Student: A loop phenylalanine stands out on this target, a lipocalin family protein from Flavobacteriaceae, with a 68-residue minibinder gathered around it.

Target: MKKLGVLLITVLLFTSCSSDDDTVADSGLNGTWTLTRVSCFCGFADPPEFDLTQLTFDADTNEIIVLNNGDQVYFRENGTYSYTGNGSRIRLEDGKFYDFEITGDTLSLVFVDEPMIADDEVSYSFVRN

Starting binder: SKRMRQLRLIRLITRYMKRRGIIQVYPDQVEEYIKILYEEFREDGYSEEEVREAMEELFEYMLRRASQ

The two are predicted to dock like this:
């Protein structure tokens, strides 16, 4: 009776320690990033004002906050988007995937377009704030 | 159909632009490109209005690609 009660308390403590299994990995995405370049077969506003677009990743909530303060929407419309990640790829709720790579203070996001008219990628480059 | 003809022209224009390294387009260039593209594609039987409509649709698509 008393020994079983101690065992249950111990199990509960281990369960609390395993709450770190909420490991949306520290992929390095967390924080705020300012757009520096978009590379694609694209039309741009003139001037493009890339640095008026920022992404904020919250790895605790798996959310991306998108702010476009310029004349053109880059990446996504302003708002908050849920994402999932696996290694070097993120997926948004609409099913679209972005390959990501972090090199020092630079983030690259690459959208792989479906091979229809243009058959090309859209690459977004950011610098960490 | 008219739509299939327009889509074919959009593909031809896209291929032409990519071959020439024209991969980023601003609004004030669109009219100049229409003139260049008409000279390129008129011998294939495309009218200037057909080239204009195709290039304007392509540019609208290109604007949207930056927000993917």
């Amino acid at each position: 009776m008393k020994k079983l009660g101690v065992l249950l308390i111990t199990v509960l403590l281990f369960t609390s320690c395993s709450s770190d299994d909420d490991t949306v990995a520290d992929s390095g995405l967390n924080g705020t990033w300012t757009l520096t370049r978009v590379s694609c077969f694209c039309g741009f506003a003139d001037p493009p004002e890339f640095d008026l677009t920022q992404l904020t990743f919250d790895a605790d909530t798996n959310e991306i906050i998108v702010l476009n303060n310029g004349d053109q929407v880059y990446f996504r419309e302003n708002g908050t988007y849920s994402y999932t990640g696996n290694g070097s790829r993120i997926r948004l709720e609409d099913g679209k995937f972005y390959d990501f790579e972090i090199t020092g203070d630079t983030l690259s996001l690459v959208f792989v377009d479906e091979p229809m008219i243009a058959d090309d990628e859209v690459s977004y480059s950011f610098v960490r704030n | 159909s008219k739509r299939m003809r327009q889509l074919r022209l959009i593909r031809l224009i896209t291929r032409y632009m990519k071959r020439r390294g024209i991969i980023q387009v601003y609004p004030d260039q669109v009219e100049e490109y229409i003139k260049i593209l008409y000279e390129e594609f008129r011998e294939d039987g495309y009218s200037e209005e057909e080239v204009r409509e195709a290039m304007e649709e392509l540019f609208e698509y290109m604007l949207r690609r930056a927000s993917q």

Tutor: That is the target's Phe41, touched by binder residues Thr14, Met17, Lys18, Ile23, Leu58 and Met62. All structures and outcomes here are computed, with no affinity measured.

Student: What happens when the binder's methionine 62 goes to tryptophan?

Tutor: The swap is predicted to be severely damaging. Met62, in helix 3, lies against target Phe41 and Cys42 and shares a backbone hydrogen bond with Gly43. The mutant has no reliable placement, perhaps because a rigid double ring cannot fit where a flexible chain does.

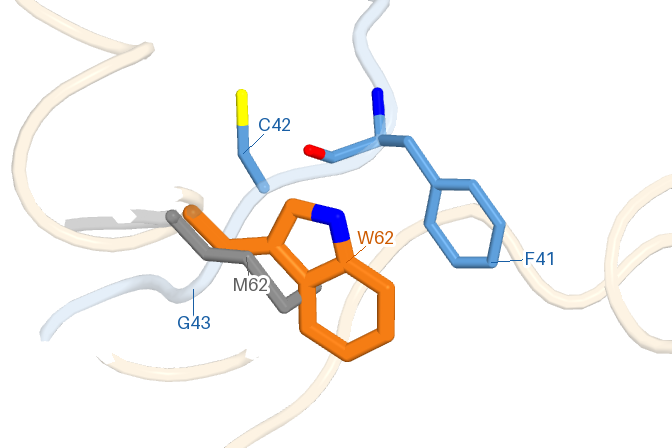
Methionine 62 to tryptophan by target Phe41, Cys42 and Gly43, with the old side chain gray, the new orange and target residues blue. Each close-up shows one of several predicted models, with close polar atoms joined by dashes; only those that persist from model to model count as bonds in the text.

Student: And aspartate 28 to serine, in helix 2?

Tutor: That is predicted to be advantageous, and becomes the current lead. Asp28 sits near the target's Asp46, negative beside negative. Serine hydrogen-bonds to Asp46 instead, apparently turning repulsion into attraction.

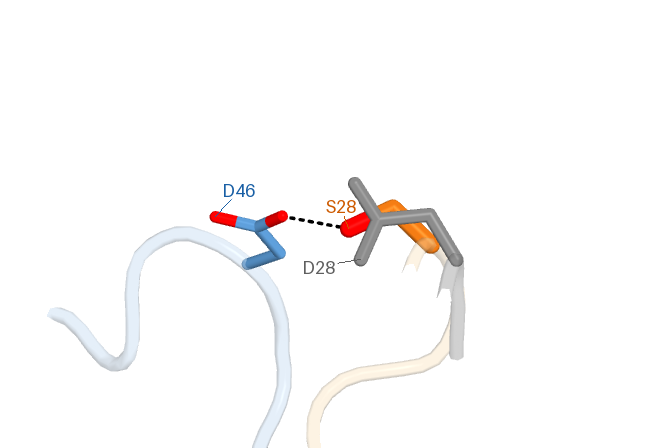
Aspartate 28 to serine, beside target Asp46.

Student: How about threonine 14 to tryptophan with tyrosine 61 to glycine?

Tutor: The pair is predicted to be very damaging. In the current lead, Thr14 in helix 1 touches target Phe41 and Ile117, while Tyr61 meets Ile117 and hydrogen-bonds to Asp113. No dependable complex emerges. Crowding at 14 or a helix loosened by glycine could be responsible.

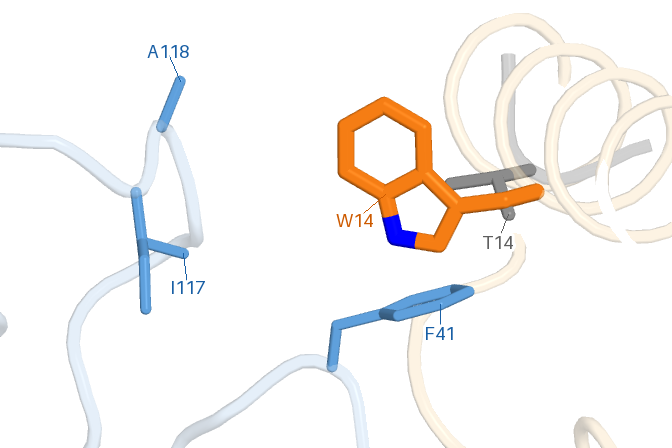
Threonine 14 to tryptophan, near target Phe41, Ile117 and Ala118.

Student: Methionine 62 to arginine, together with alanine 66 to valine?

Tutor: Heavy damage is predicted, and the binder's position becomes uncertain. Ala66 rests on target Tyr74, its backbone bonding to Phe75 and Tyr124. Branched valine may crowd that spot, or arginine's charge may suit Phe41 less than methionine does; this mutant cannot separate them.

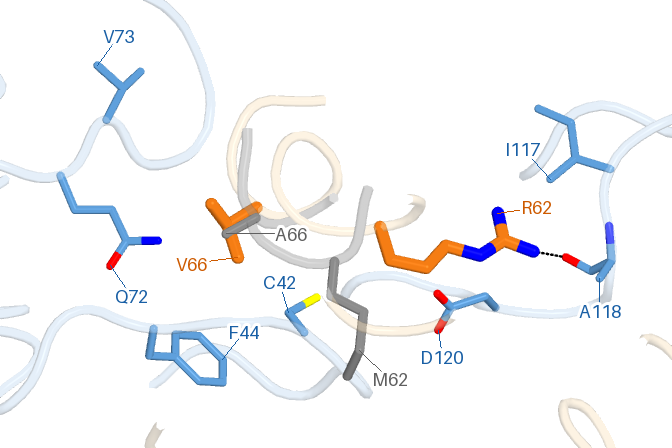
Alanine 66 to valine and methionine 62 to arginine, amid target Cys42, Phe44, Val73 and Asp120.

Student: What about methionine 17 to arginine?

Tutor: It is predicted to be highly damaging. Met17 reaches from helix 1 to the target's Phe41, and with arginine no convincing binding arrangement is found. A charge is probably unwelcome in that greasy cluster.

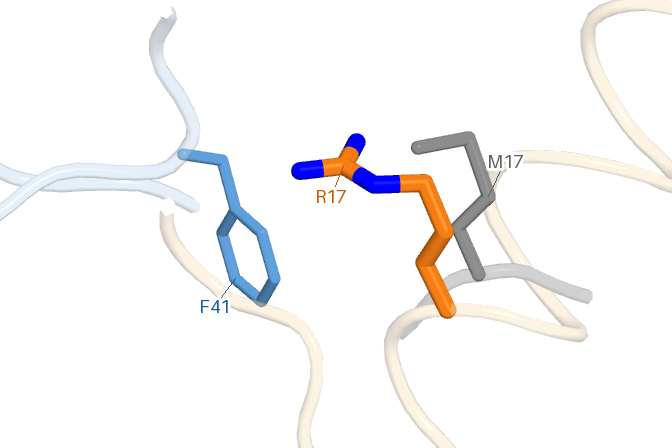
Methionine 17 to arginine, next to target Phe41.

Student: Alanine 66 to glutamate?

Tutor: This too is predicted to be severely damaging, leaving no trustworthy model of the complex. Alanine's methyl fits against target Tyr74, where a longer, charged chain may lack both room and water.

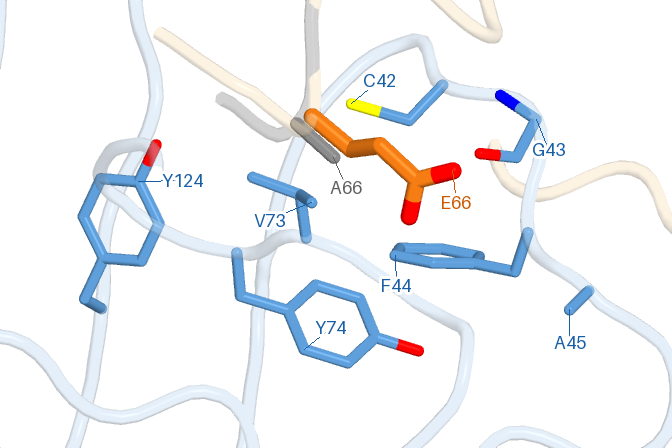
Alanine 66 to glutamate, among target Phe44, Val73, Tyr74 and Tyr124.

Student: Suppose methionine 62 goes to phenylalanine and leucine 63 to histidine.

Tutor: Together they are predicted to be very damaging. The original pair covers the target from Phe41 to Phe44, with Leu63 on Gly43 and Phe44. The mutant cannot be placed reliably. Rings may be awkward here, though neither swap can be singled out.

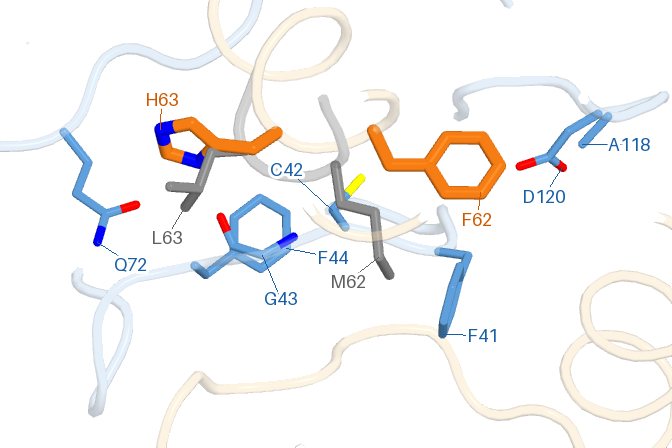
Methionine 62 to phenylalanine and leucine 63 to histidine, along target Phe41, Cys42, Gly43 and Phe44.

Student: Proline 27 to glutamate, plus leucine 63 to lysine?

Tutor: This mutant is predicted to be strongly advantageous and becomes the current lead, retaining Ser28. Pro27 only grazes target Phe44 and Asp46, whereas Glu27 forms a backbone hydrogen bond with Phe44. Proline lacks an amide hydrogen, so replacing it plausibly helps, but the swaps share the credit. Lys63 keeps the Gly43 contact and leaves Phe44. Elsewhere, binder Arg65 settles against Phe41 and loses its salt bridge to Asp113, and binder Gln68 loses its bond to Lys96.

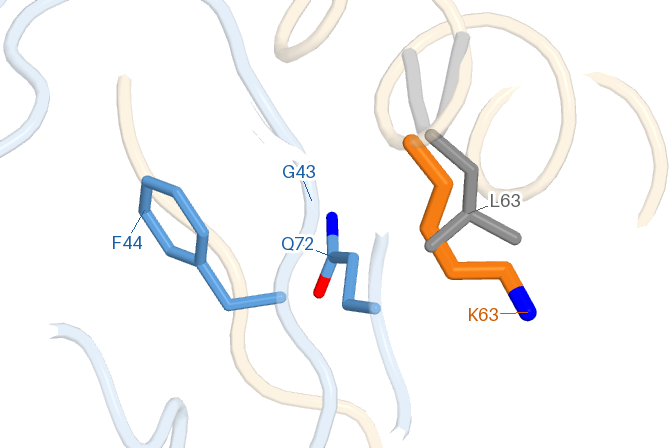
Leucine 63 to lysine, near target Gly43, Phe44 and Gln72.

Student: What of tyrosine 26 to tryptophan with leucine 58 to histidine?

Tutor: The combination is predicted to be greatly damaging. Tyr26, on the binder's strand, touches target Phe44, Asp46 and Pro48; tryptophan drops Asp46. His58 stays against Phe41, as leucine does, and bonds to its backbone, while binder Arg65 gains a salt bridge to Asp120. These contacts hardly explain the setback, though polar histidine may suit Phe41 poorly.

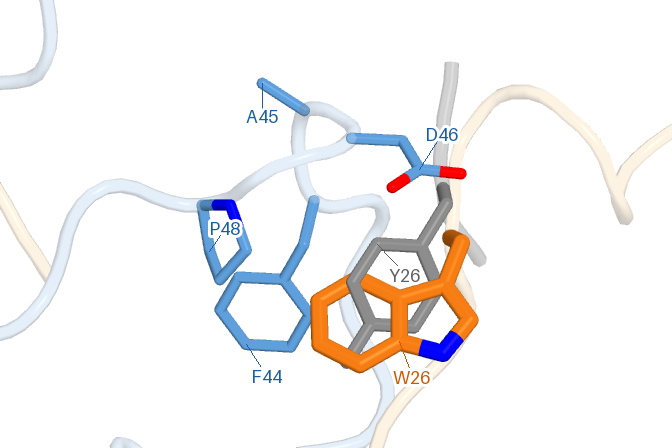
Tyrosine 26 to tryptophan, by target Phe44, Ala45, Asp46 and Pro48.

Student: Lysine 18 to arginine and lysine 63 to proline?

Tutor: Severe damage is predicted, with no credible docking. Lys18 leans on target Phe41 and Lys63 on Gly43. Arginine preserves the charge while proline tends to break helices, so proline is the likelier cause, though it is not isolated.

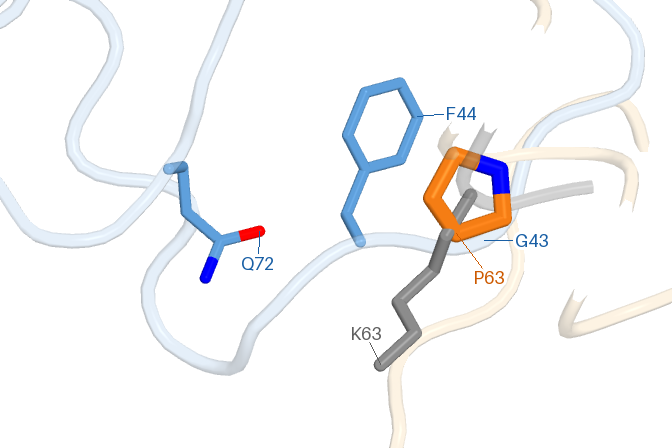
Lysine 63 to proline, near target Gly43, Phe44 and Gln72.

Student: And isoleucine 23 to threonine, in the loop before the strand?

Tutor: It is predicted to be tolerated, with about equal standing, so the current lead stays. Threonine gives up isoleucine's contact with target Phe41 but keeps the backbone bond to Cys42. Binder Lys18 gains a salt bridge to Asp119, which may compensate.

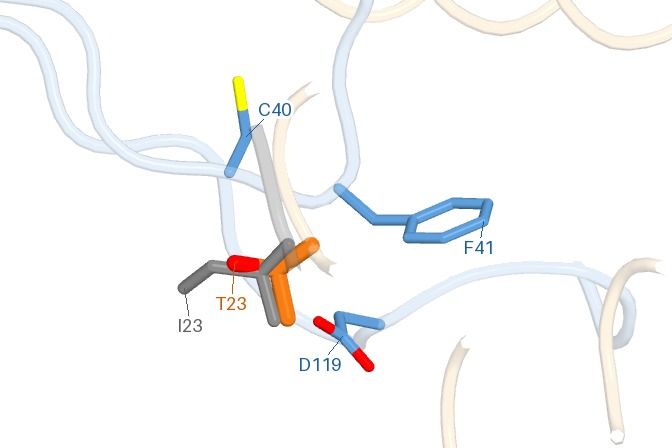
Isoleucine 23 to threonine, with target Cys40, Phe41 and Asp119.

Student: How does alanine 66 to glutamine fare?

Tutor: The swap is predicted to be damaging. Glutamine keeps alanine's contacts and adds a hydrogen bond to the target's Val73 backbone, yet binder Arg65 comes off Phe41. Considering glutamate too, I infer that space is tight, with charge an added burden.

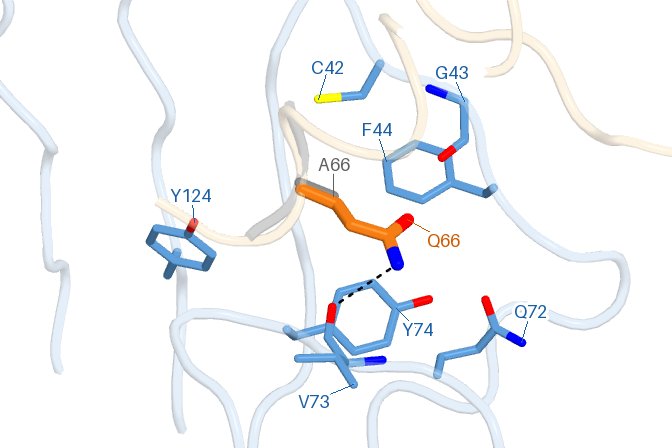
Alanine 66 to glutamine, among target Gln72, Val73, Tyr74 and Tyr124.

Student: Threonine 14 to methionine, alongside methionine 62 to arginine?

Tutor: That pairing is predicted to be very damaging. Arg62 retains methionine's contacts, bonds to the target's Phe41 backbone and forms a salt bridge with Asp120. However, position 14 loses its steady hold on Phe41, as do binder Lys18 and Arg65. Uncovering that ring may outweigh the polar gains, whichever swap causes it.

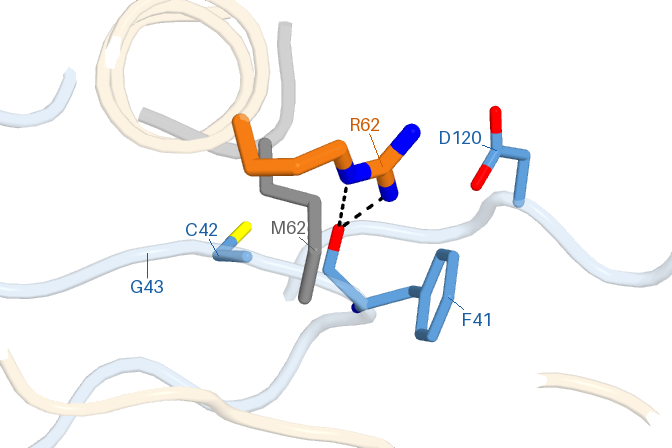
Methionine 62 to arginine, with target Phe41, Cys42, Gly43 and Asp120.

Student: Serine 67 to asparagine, in the binder's tail?

Tutor: The prediction is that it is damaging. Both residues touch target Val73, and asparagine adds a hydrogen bond to Glu77, so the contacts leave the decline unexplained.

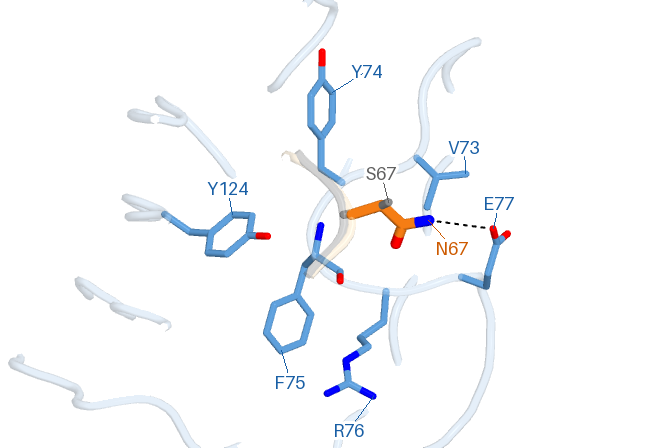
Serine 67 to asparagine, near target Val73, Tyr74 and Glu77.

Student: Leucine 58 to arginine?

Tutor: Arginine is predicted to be damaging here. Leucine nestles against target Phe41, while arginine finds no lasting partner, and binder Thr14 and Arg65 also leave the ring. New bonds from binder Gln24 to Cys40 and Lys63 to Gln72 apparently cannot replace that nonpolar cover.

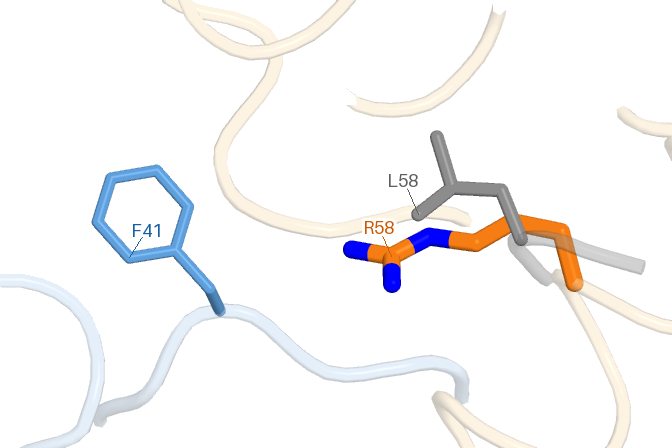
Leucine 58 to arginine, beside target Phe41.

Student: What about methionine 62 to tyrosine?

Tutor: It is predicted to be severely damaging. Tyrosine preserves the contacts with target Phe41, Cys42 and Gly43, and binder Lys63 gains a bond to Gln72, but binder Arg65 slips off Phe41. Every replacement at 62 is bulkier or charged, suggesting that the spot suits a slim, neutral chain.

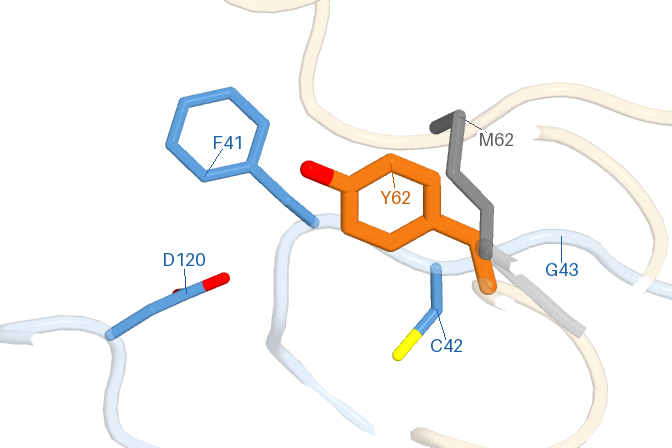
Methionine 62 to tyrosine, with target Phe41, Cys42, Gly43 and Asp120.

Student: And glutamine 68 to leucine, at the binder's tip?

Tutor: Leucine is predicted to be tolerated, making little difference, and is not carried forward. It loses the backbone bond to target Phe75 but still bonds to Tyr98 and Tyr124 through its backbone and lies against Phe111 and Val122. Glutamine's side-chain amide seems dispensable.

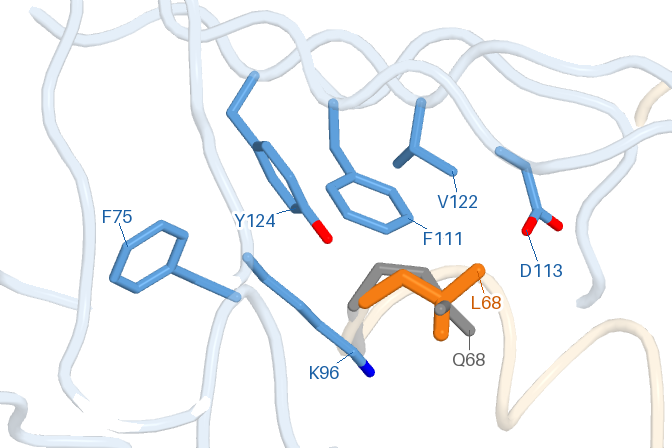
Glutamine 68 to leucine, near target Phe75, Phe111, Val122 and Tyr124.

Student: Which design comes out best overall?

Tutor: The one combining aspartate 28 to serine, proline 27 to glutamate and leucine 63 to lysine. Its interface is modelled confidently, and it is predicted to be far better than the start.

Final binder: SKRMRQLRLIRLITRYMKRRGIIQVYESQVEEYIKILYEEFREDGYSEEEVREAMEELFEYMKRRASQ

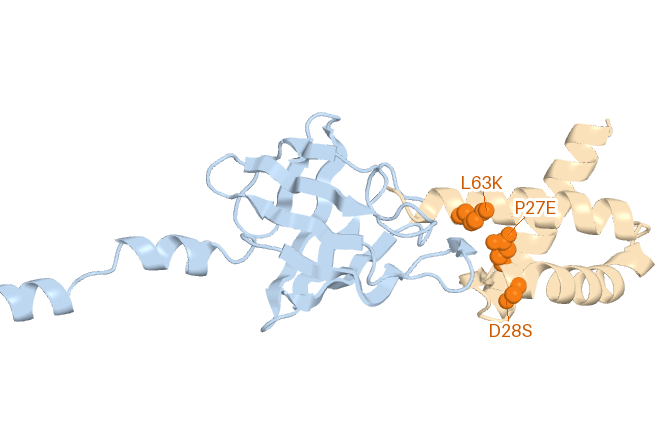
The whole final complex, with the target pale blue, the binder pale orange and side chains that differ from the start as orange spheres.

Student: So what does this target want from a binder?

Tutor: The predictions favor a snug, largely nonpolar collar around target Phe41, especially Met62 and Leu58, supported by Thr14, Lys18 and Arg65. Keep Met17 too, although its direct contact is absent from the final model. Along target Cys42 to Phe44, they favor backbone bonding from binder positions 23, 25, 27 and 62, with Glu27 supported only in combination with Lys63. Facing target Asp46, a small neutral hydrogen-bond donor at 28 is preferred to an acid.

In the tail, they favor small residues, Ala66 against target Tyr74 and Ser67 against Val73, while 68 accepts glutamine or leucine. They disfavor large rings at 62, arginine at 17 or 58, longer chains at 66, and extra polar bonds gained at the cost of covering Phe41.